Designing an antibody against a RinA family phage transcriptional activator

The site on this RinA family phage transcriptional activator, from Desulfosporosinus, poses a problem of mixed chemistry. Across a loop and its neighboring helices, aromatic rings lie among charges of both signs. An antibody Fv must cover the rings while leaving the polar groups with partners or with water. All structures and binding effects described here are computed, not measured.

Target sequence: MQTIRRLNQYPEDKKRLCILTAQLEREQPKLTAGYSLTPGGDKISDQTGGIAAKRWETSQEIKECTLRIEEIDIILAGFEEDEKKLIELRYFSKHNYDWWVAEQVNLSLRTYYRVRDELVAEAAVLLGLYRRDQVRA

Starting heavy and light variable domains: VH: EVQLVQSGAEVKKPGESLRISCKGSGYNFTDYYISWVRQMPGKGLEWMGRIDPEDSETNYSPSFQGHVTLSADKSISTAYLQWSSLKASDTAIYYCARSQESLDSPLKSWGQGTLVTVSS VL: DIQMTQSPSSLSASVGDRVTITCRASQSIKGLLNWYQQKPGKAPKLLIYAADLLQSGVPSRFSGRLSGTDFTLTISSLQPEDFATYYCQQSFSDVPTFGQGTKVEIK

A model of the two together, with the target as the first chain:
């Protein structure tokens, strides 16, 4: 269940990473310091803090997005090219036909359904193992 | 367990509007298509259309295009079938059914049906 | 639209009988045919998909077969709970049409 969602999201995660990376490059600190001077000169302006906070938030989203992409990349690296093609055609494109995907990978419908379900099950196992390594204290 | 629970029976007059609902539970609602199937009294099954709850993309049978509207509210895991103006010929049982997100997937899980009666 | 023609429209049979229902497609559907069972007052239930693949939890006495555009559902030994109406459905096209149904009645 969750594995299918992660596969379906992979193309969008890749697009999102590109957008976030471009956003971070455009959010440059301004040359004008965020200082505000009062008699005594004791307060720092929030302008620099606001930009820094936004850049930090974007950076965290990039890290999360990158992790999700890496998990799928690792799973796909363990598959044969025909198996990768099956996953890409079936789960990385919306509104596909299983019969058409089966033809593209040269499988009968019976074999295609079995292989498709086996690949998703293998991906689920690999995703679970990867997450256990990420959570270890 | 996967369940599709539909709203209760409706008795309406011609010209009235109506929206019936199908609430999914036990699965991630936006990962599956919802189809609607009509069964007129004493008749067979007729596929009406399908919605992808993730983006609300719809596909209608030509027989129902322009006569009904499919929609979904993914925040409450609910799909809807709606008429702006009912006709007596809309008297039927309406089922929702769930399929995997491929266009050729079978209808695996079914709601209990909603009886709609339209008469003067 | 792809037309699905079922035969017979109804049949009478006894417990233990071998029952065969036929569904014909008006064009090639690449084996993408599903069979559903519907009991009175109940929602349909998927039995077979892709012409001959048995849905999980469906008894092995149900089987499907195809030859060209002709599809059959066979119940090898009819049980009391099998008296129902059976529908085929093609799922090859964007508009997955049903056959008109076959009512299986107790004799």

Numbering runs sequentially along each chain rather than by an antibody convention. Antibody residues are called heavy or light, and the starting design is the first baseline.

Step 1. The substitutions are heavy L103E, heavy D104Y and light K30D. In CDR-H3, heavy L103 rests against target H95 and Y97, while heavy D104 hydrogen-bonds to the backbone of target D98 and W99. Light K30 lies along target W99 and forms a salt bridge with target E103. After these changes, predicted affinity is far lower, and the baseline stands. No reliable complex emerges. Replacing leucine with an acid, removing a backbone-binding carboxylate and reversing a paired charge could each contribute.

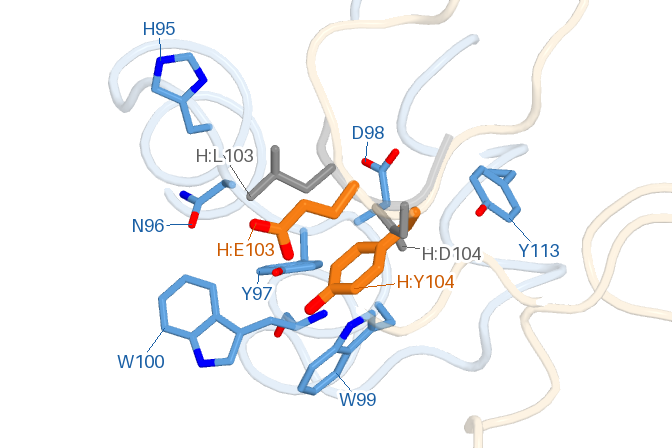
Heavy D104Y and L103E are laid onto the baseline pose near target H95 to W100, with old side chains gray, new ones orange and target residues blue. Only one of the repeated predictions is pictured each time, with dashes for its possible hydrogen bonds; a bond that most other predictions lack is treated as absent in the text.

Step 2. Heavy D52P and L103W accompany light D94S. Heavy D52 pairs with target K94 and touches H95, heavy L103 covers target H95 and Y97, and light D94 grazes target Y97. Under these substitutions, computed affinity holds roughly steady, so the baseline is kept. The tryptophan meets target N96 and Y97, and the serine gains a backbone hydrogen bond with Y97. Heavy positions 52, 55 and 57 lose their contacts with target K94 and H95, so gains and losses may cancel.

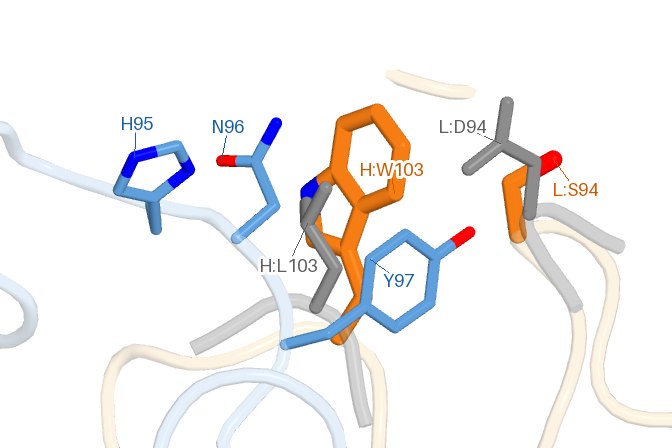
Heavy L103W and light D94S are shown with target H95, N96 and Y97.

Step 3. The binder is altered by heavy Q100E, heavy S102A and light F92Y. Heavy Q100 and S102 hydrogen-bond to target R90 and D98, respectively, and light F92 leans on target W99. The modelled grip tightens, making this the new baseline. The glutamate forms a salt bridge with target R116, which plausibly outweighs its proximity to the acidic D98. The alanine sits against target D98, and the tyrosine preserves the contact with W99.

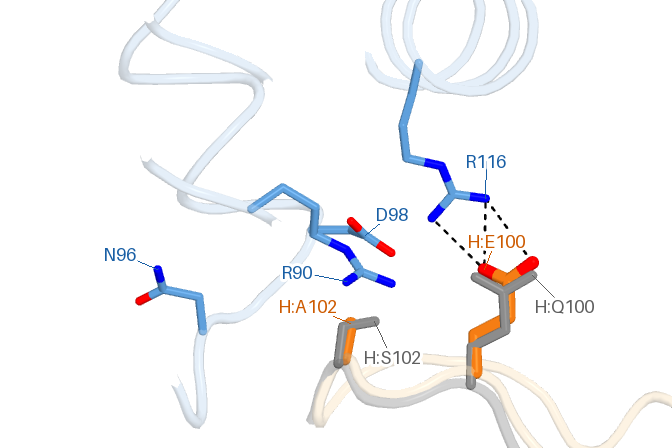
Heavy Q100E and S102A are shown with target R90, N96, D98 and R116.

Step 4. Heavy S105F joins light L32Y and Y92I. Heavy S105 skims target D98, light L32 spans target W99 and L109, and light Y92 also touches W99. The combination appears strongly detrimental to predicted binding and is dropped. The complex cannot be placed with confidence. The added rings may crowd the interface while the isoleucine removes aromatic cover from target W99.

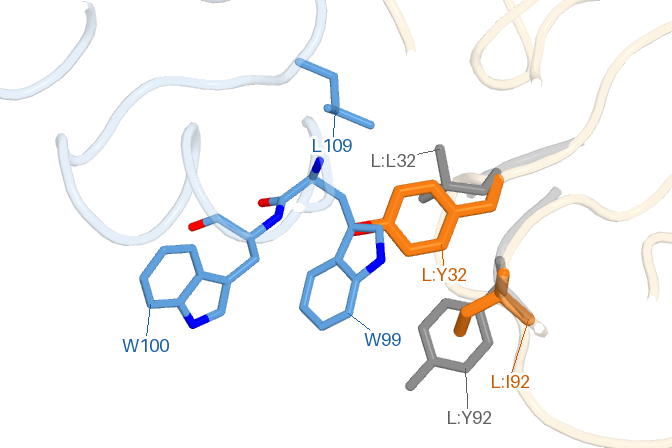
Light L32Y and Y92I are laid onto the baseline pose beside target W99, W100 and L109.

Step 5. Next come heavy N28D, heavy A102F and light Y49S. Heavy N28 brushes target Q2 and R5, heavy A102 abuts target D98, and light Y49, a framework residue, lies against target Y113. Assuming the binder acquires these changes, the complex is expected to be far less stable, so the baseline remains. No dependable arrangement is found. Phenylalanine may be too large for the alanine's place, and serine too short to cover target Y113.

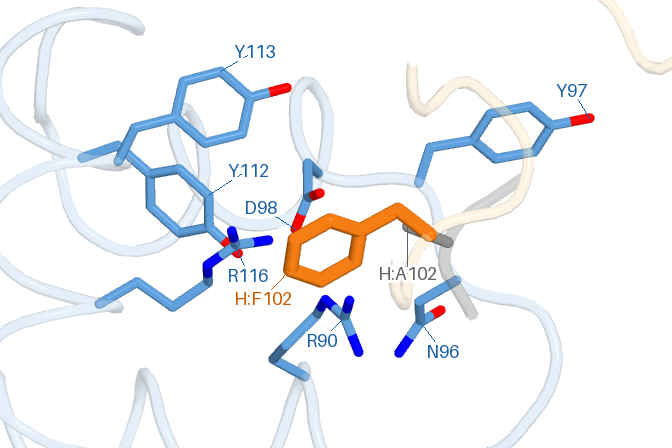
Heavy A102F is laid onto the baseline pose among target R90, D98, Y113 and R116.

Step 6. This step combines heavy D31E, A102S and D104N. Heavy D31 touches target R5, heavy A102 touches target D98, and heavy D104 binds the backbone of target D98 and W99. After these substitutions, modelled affinity is much lower, and none is retained. The binding geometry becomes uncertain. Asparagine matches aspartate in size, but a neutral amide may be a poorer partner for backbone NH groups, although this step does not isolate that effect.

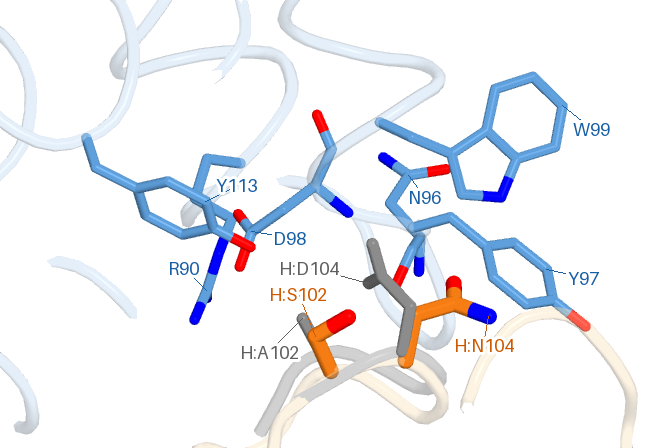
Heavy D104N and A102S are laid onto the baseline pose near target Y97, D98 and W99.

Step 7. Heavy A102S is paired with heavy L103W. The alanine contacts target D98, while the leucine covers target H95 and Y97 and shares a backbone hydrogen bond with target N96. Under this pair, predicted affinity stays about level, and the baseline is unchanged. The serine hydrogen-bonds to target D98, and the tryptophan reproduces the leucine's contacts. Serine's acceptability here points toward heavy D104N or D31E as the cause of the loss in step 6.

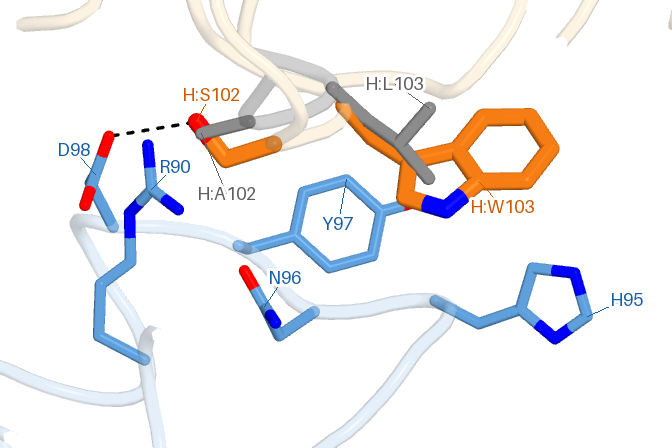
Heavy L103W and A102S are shown with target R90 and H95 to D98.

Step 8. The binder is altered by heavy Y33A, heavy D104N and light L32P. Heavy Y33 only grazes target H95, heavy D104 holds the backbone of target D98 and W99, and light L32 contacts target W99 and L109. The computed grip loosens greatly, and the variant is set aside. No trustworthy complex forms. Heavy D104N is again a suspect, though proline could also distort CDR-L1.

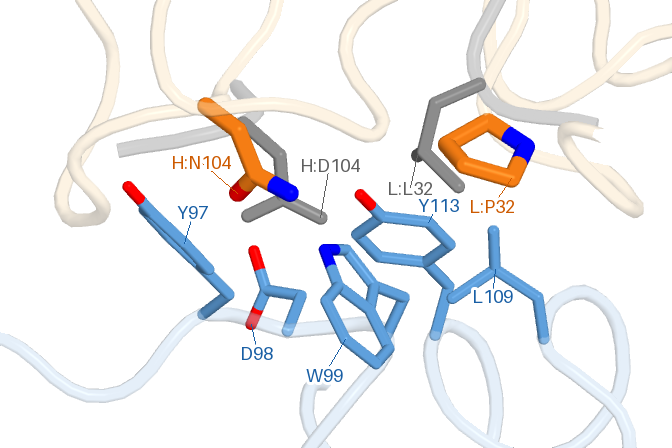
Heavy D104N and light L32P are shown with target Y97, D98, W99 and L109.

Step 9. Heavy L103P and light L32M replace two leucines. The heavy one covers target H95 and Y97 and bonds to the N96 backbone; the light one spans target W99 and L109. The pair appears beneficial to predicted binding and enters the baseline. Both new residues retain the packing, and light Y92 gains a backbone hydrogen bond with target W99. The bond to target N96 disappears, as does heavy A102's contact with D98. Proline may steady CDR-H3, or flexible methionine may fit better; their shares cannot be separated.

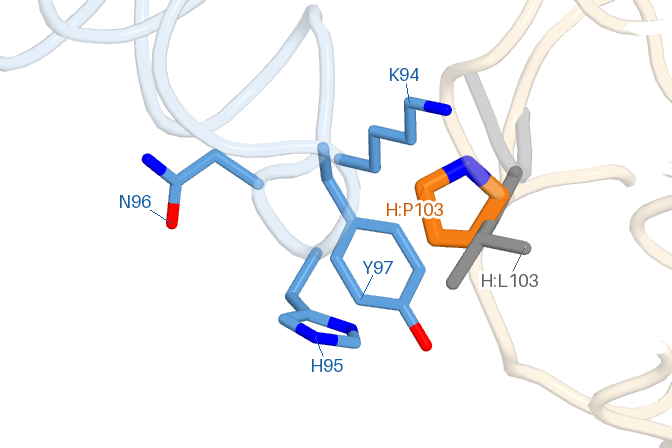
Heavy L103P is shown beside target K94 to Y97.

Step 10. The substitutions are heavy T30W, Y33I and D52Y. In the baseline, heavy T30 hydrogen-bonds to target R5 and heavy Y33 to the backbone of target K94, which heavy D52 scarcely reaches. With all three acquired, the complex is predicted to be more stable, and it becomes the baseline. The tryptophan lies against target R5 and the tyrosine against target H95, while the isoleucine has no lasting contact. Heavy E54 now pairs with target K94, heavy D55 bonds to H95, and heavy D31 reaches I4. Broader ring contact and rearranged polar pairs probably share the credit.

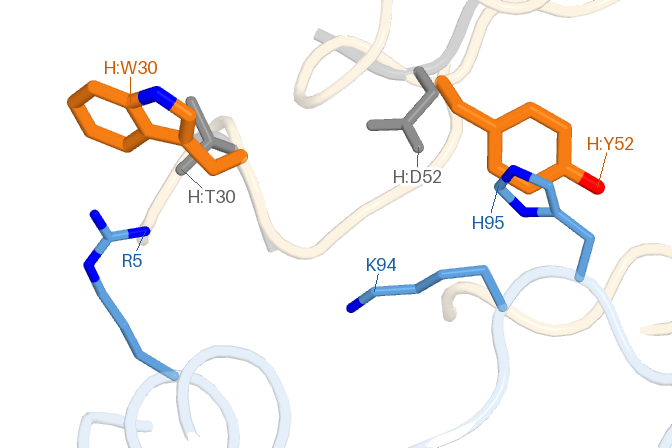
Heavy T30W and D52Y are shown with target R5, K94 and H95.

Step 11. Light K30F comes with light A50F. The lysine touches target W99 and pairs with E103, while the alanine lightly meets target L109 and Y113. After these changes, computed affinity is lower, so the baseline holds. Light F30 finds no stable partner. Light F50 reaches target L109 and Y113, but light Y49 and L53 lose Y113. The variant seems to give up a salt bridge merely to trade one nonpolar contact for others.

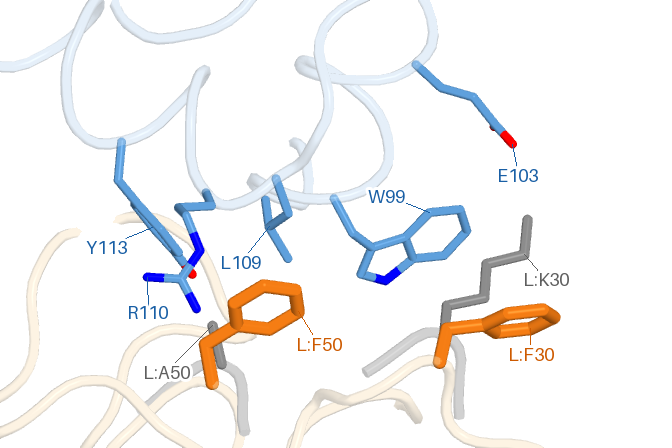
Light A50F and K30F are shown with target W99, E103, L109 and Y113.

Step 12. Heavy P103L, D104R and S105R all fall in CDR-H3. The proline rests on target H95 through Y97, the aspartate binds the backbone of target D98 and W99, and the serine skims target R90 and D98. Under these substitutions, predicted affinity goes down sharply, and they are discarded. The complex has no reliable geometry. Arginine cannot accept hydrogen bonds as aspartate does, and the added positive charge may be unwelcome near target R90.

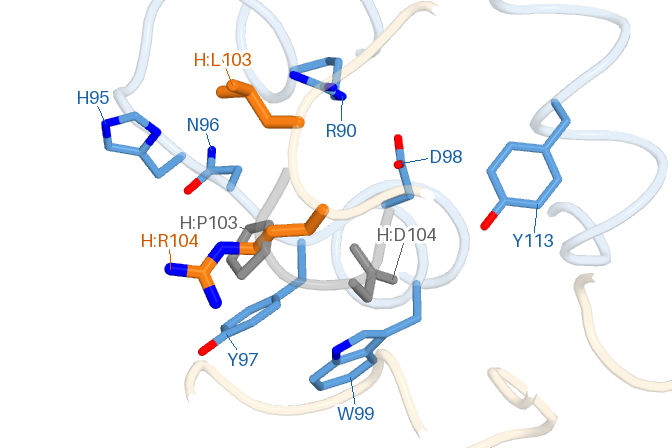
Heavy D104R and P103L are shown with target R90 and H95 to W99.

Step 13. The binder is altered by heavy P103L, heavy S105R and light A50V. Heavy P103 covers target H95 through Y97, heavy S105 grazes target R90 and D98, and light A50 grazes target L109 and Y113. The modelled grip is much loosened, and the baseline stays. With heavy D104 present, a complex does form. The leucine restores the backbone bond to target N96, and the arginine pairs with target D98 and contacts Y113, but also approaches R116. The valine meets target L109 and Y113, while light Y49 loses Y113. Repulsion, crowding or the loss of proline may outweigh the new bonds.

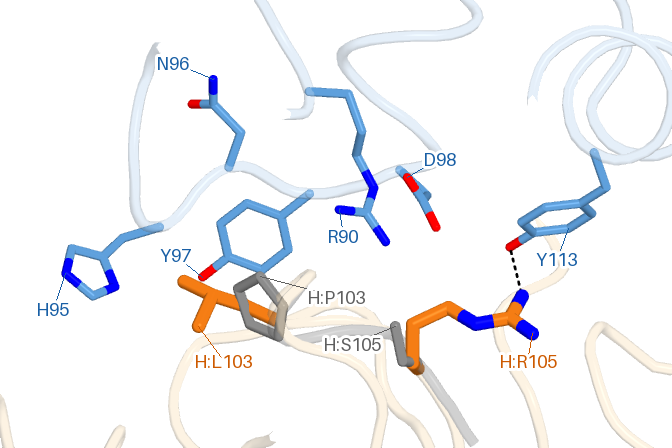
Heavy P103L and S105R are shown with target R90, H95 to D98 and Y113.

Step 14. Heavy Y52Q and E57D accompany light L53F. Heavy Y52 rests against target H95, heavy E57 hydrogen-bonds to it, and light L53 touches target R110 and Y113. The set appears detrimental to computed binding and is not adopted. All the new residues touch the same partners, but the shorter aspartate loses the hydrogen bond. That loss, or removal of the ring beside target H95, may account for the decline.

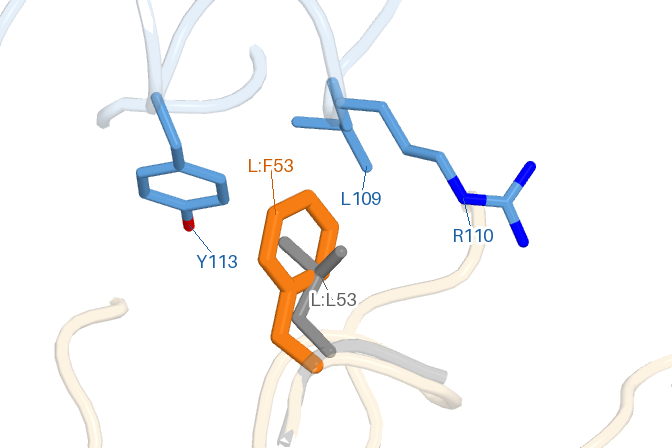
Light L53F is shown with target L109, R110 and Y113.

Step 15. Heavy Y27R joins light S91T and Y92N. Heavy Y27 has no persistent target contact, light S91 brushes target Y97, and light Y92 both covers target W99 and shares a backbone hydrogen bond with it. Assuming these substitutions, the modelled complex is less stable, leaving the baseline in place. The arginine reaches target Q2 and the threonine changes little, but heavy D31 loses target I4 and N8, and heavy A102 loses D98. The asparagine keeps the backbone bond without covering target W99, suggesting that the ring matters.

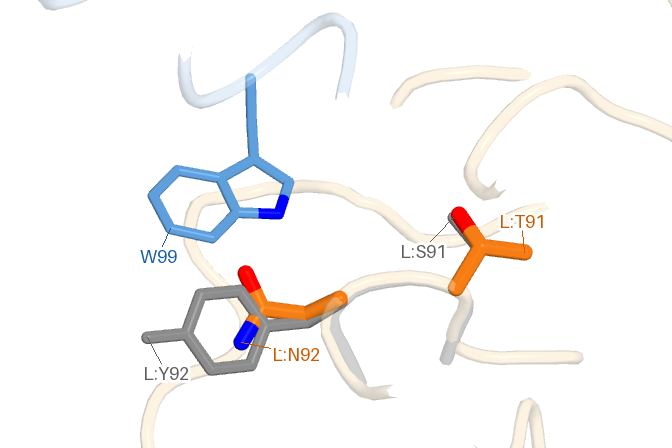
Light Y92N and S91T are shown with target W99.

Step 16. The substitutions are heavy P103Y, heavy D104W and light K30N. Heavy P103 lies on target H95 through Y97, heavy D104 binds the backbone of target D98 and W99, and light K30 pairs with target E103. After these changes, predicted affinity is far lower, and the baseline is retained. No credible complex results. Likely causes include crowding by the adjacent rings and loss of the charged groups.

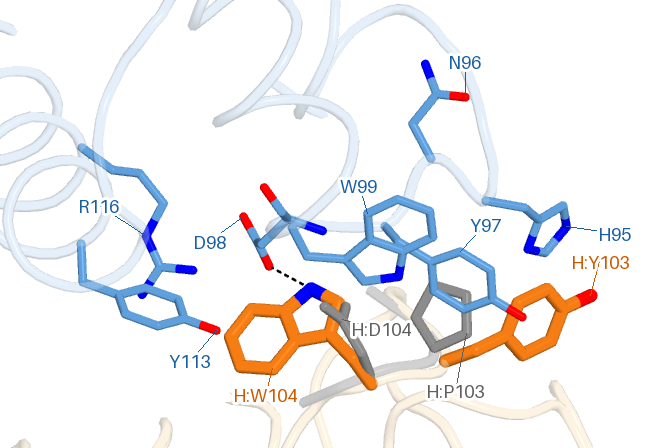
Heavy D104W and P103Y are shown with target H95 to W99, Y113 and R116.

The best design is the baseline from step 10, which is predicted to bind far better than the start, with a confidently modelled interface. It carries heavy T30W, Y33I, D52Y, Q100E, S102A and L103P, and light L32M and F92Y.

Final sequences: VH: EVQLVQSGAEVKKPGESLRISCKGSGYNFWDYIISWVRQMPGKGLEWMGRIYPEDSETNYSPSFQGHVTLSADKSISTAYLQWSSLKASDTAIYYCARSEEAPDSPLKSWGQGTLVTVSS VL: DIQMTQSPSSLSASVGDRVTITCRASQSIKGMLNWYQQKPGKAPKLLIYAADLLQSGVPSRFSGRLSGTDFTLTISSLQPEDFATYYCQQSYSDVPTFGQGTKVEIK

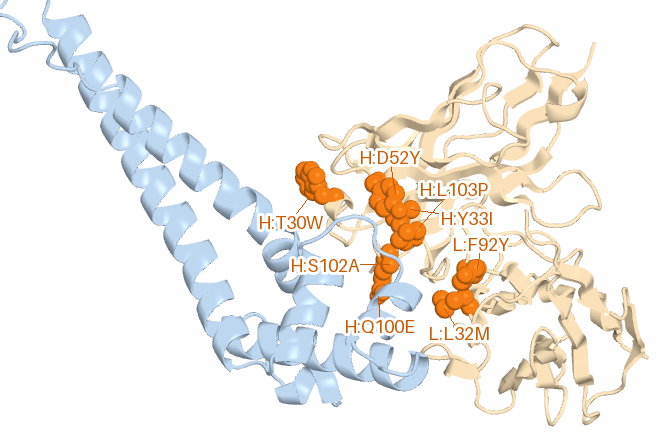
The whole final complex has the target in pale blue, the binder in pale orange and the side chains that differ from the start as orange spheres.

Because substitutions come in groups, the preferences at single positions remain inferences. At the center, the predictions favor aspartate at heavy 104, bound to the backbone of target D98 and W99; every variant lacking it loses a defined complex. Around it they favor proline at heavy 103 against target H95 through Y97, a small residue at heavy 102, and glutamate at heavy 100 between target R90 and R116.

Target W99 is best served by methionine at light 32, an aromatic ring at light 92, and lysine at light 30, which also pairs with target E103. Light Y49 and L53 cover target Y113, and light D52 pairs with target R110. On the other flank, the predictions favor rings at heavy 30 and 52 against target R5 and H95, supported by acids at heavy 31, 54, 55 and 57. They argue against replacing heavy D104 or light K30, enlarging heavy S105 or light A50, and putting tyrosine or proline at light 32.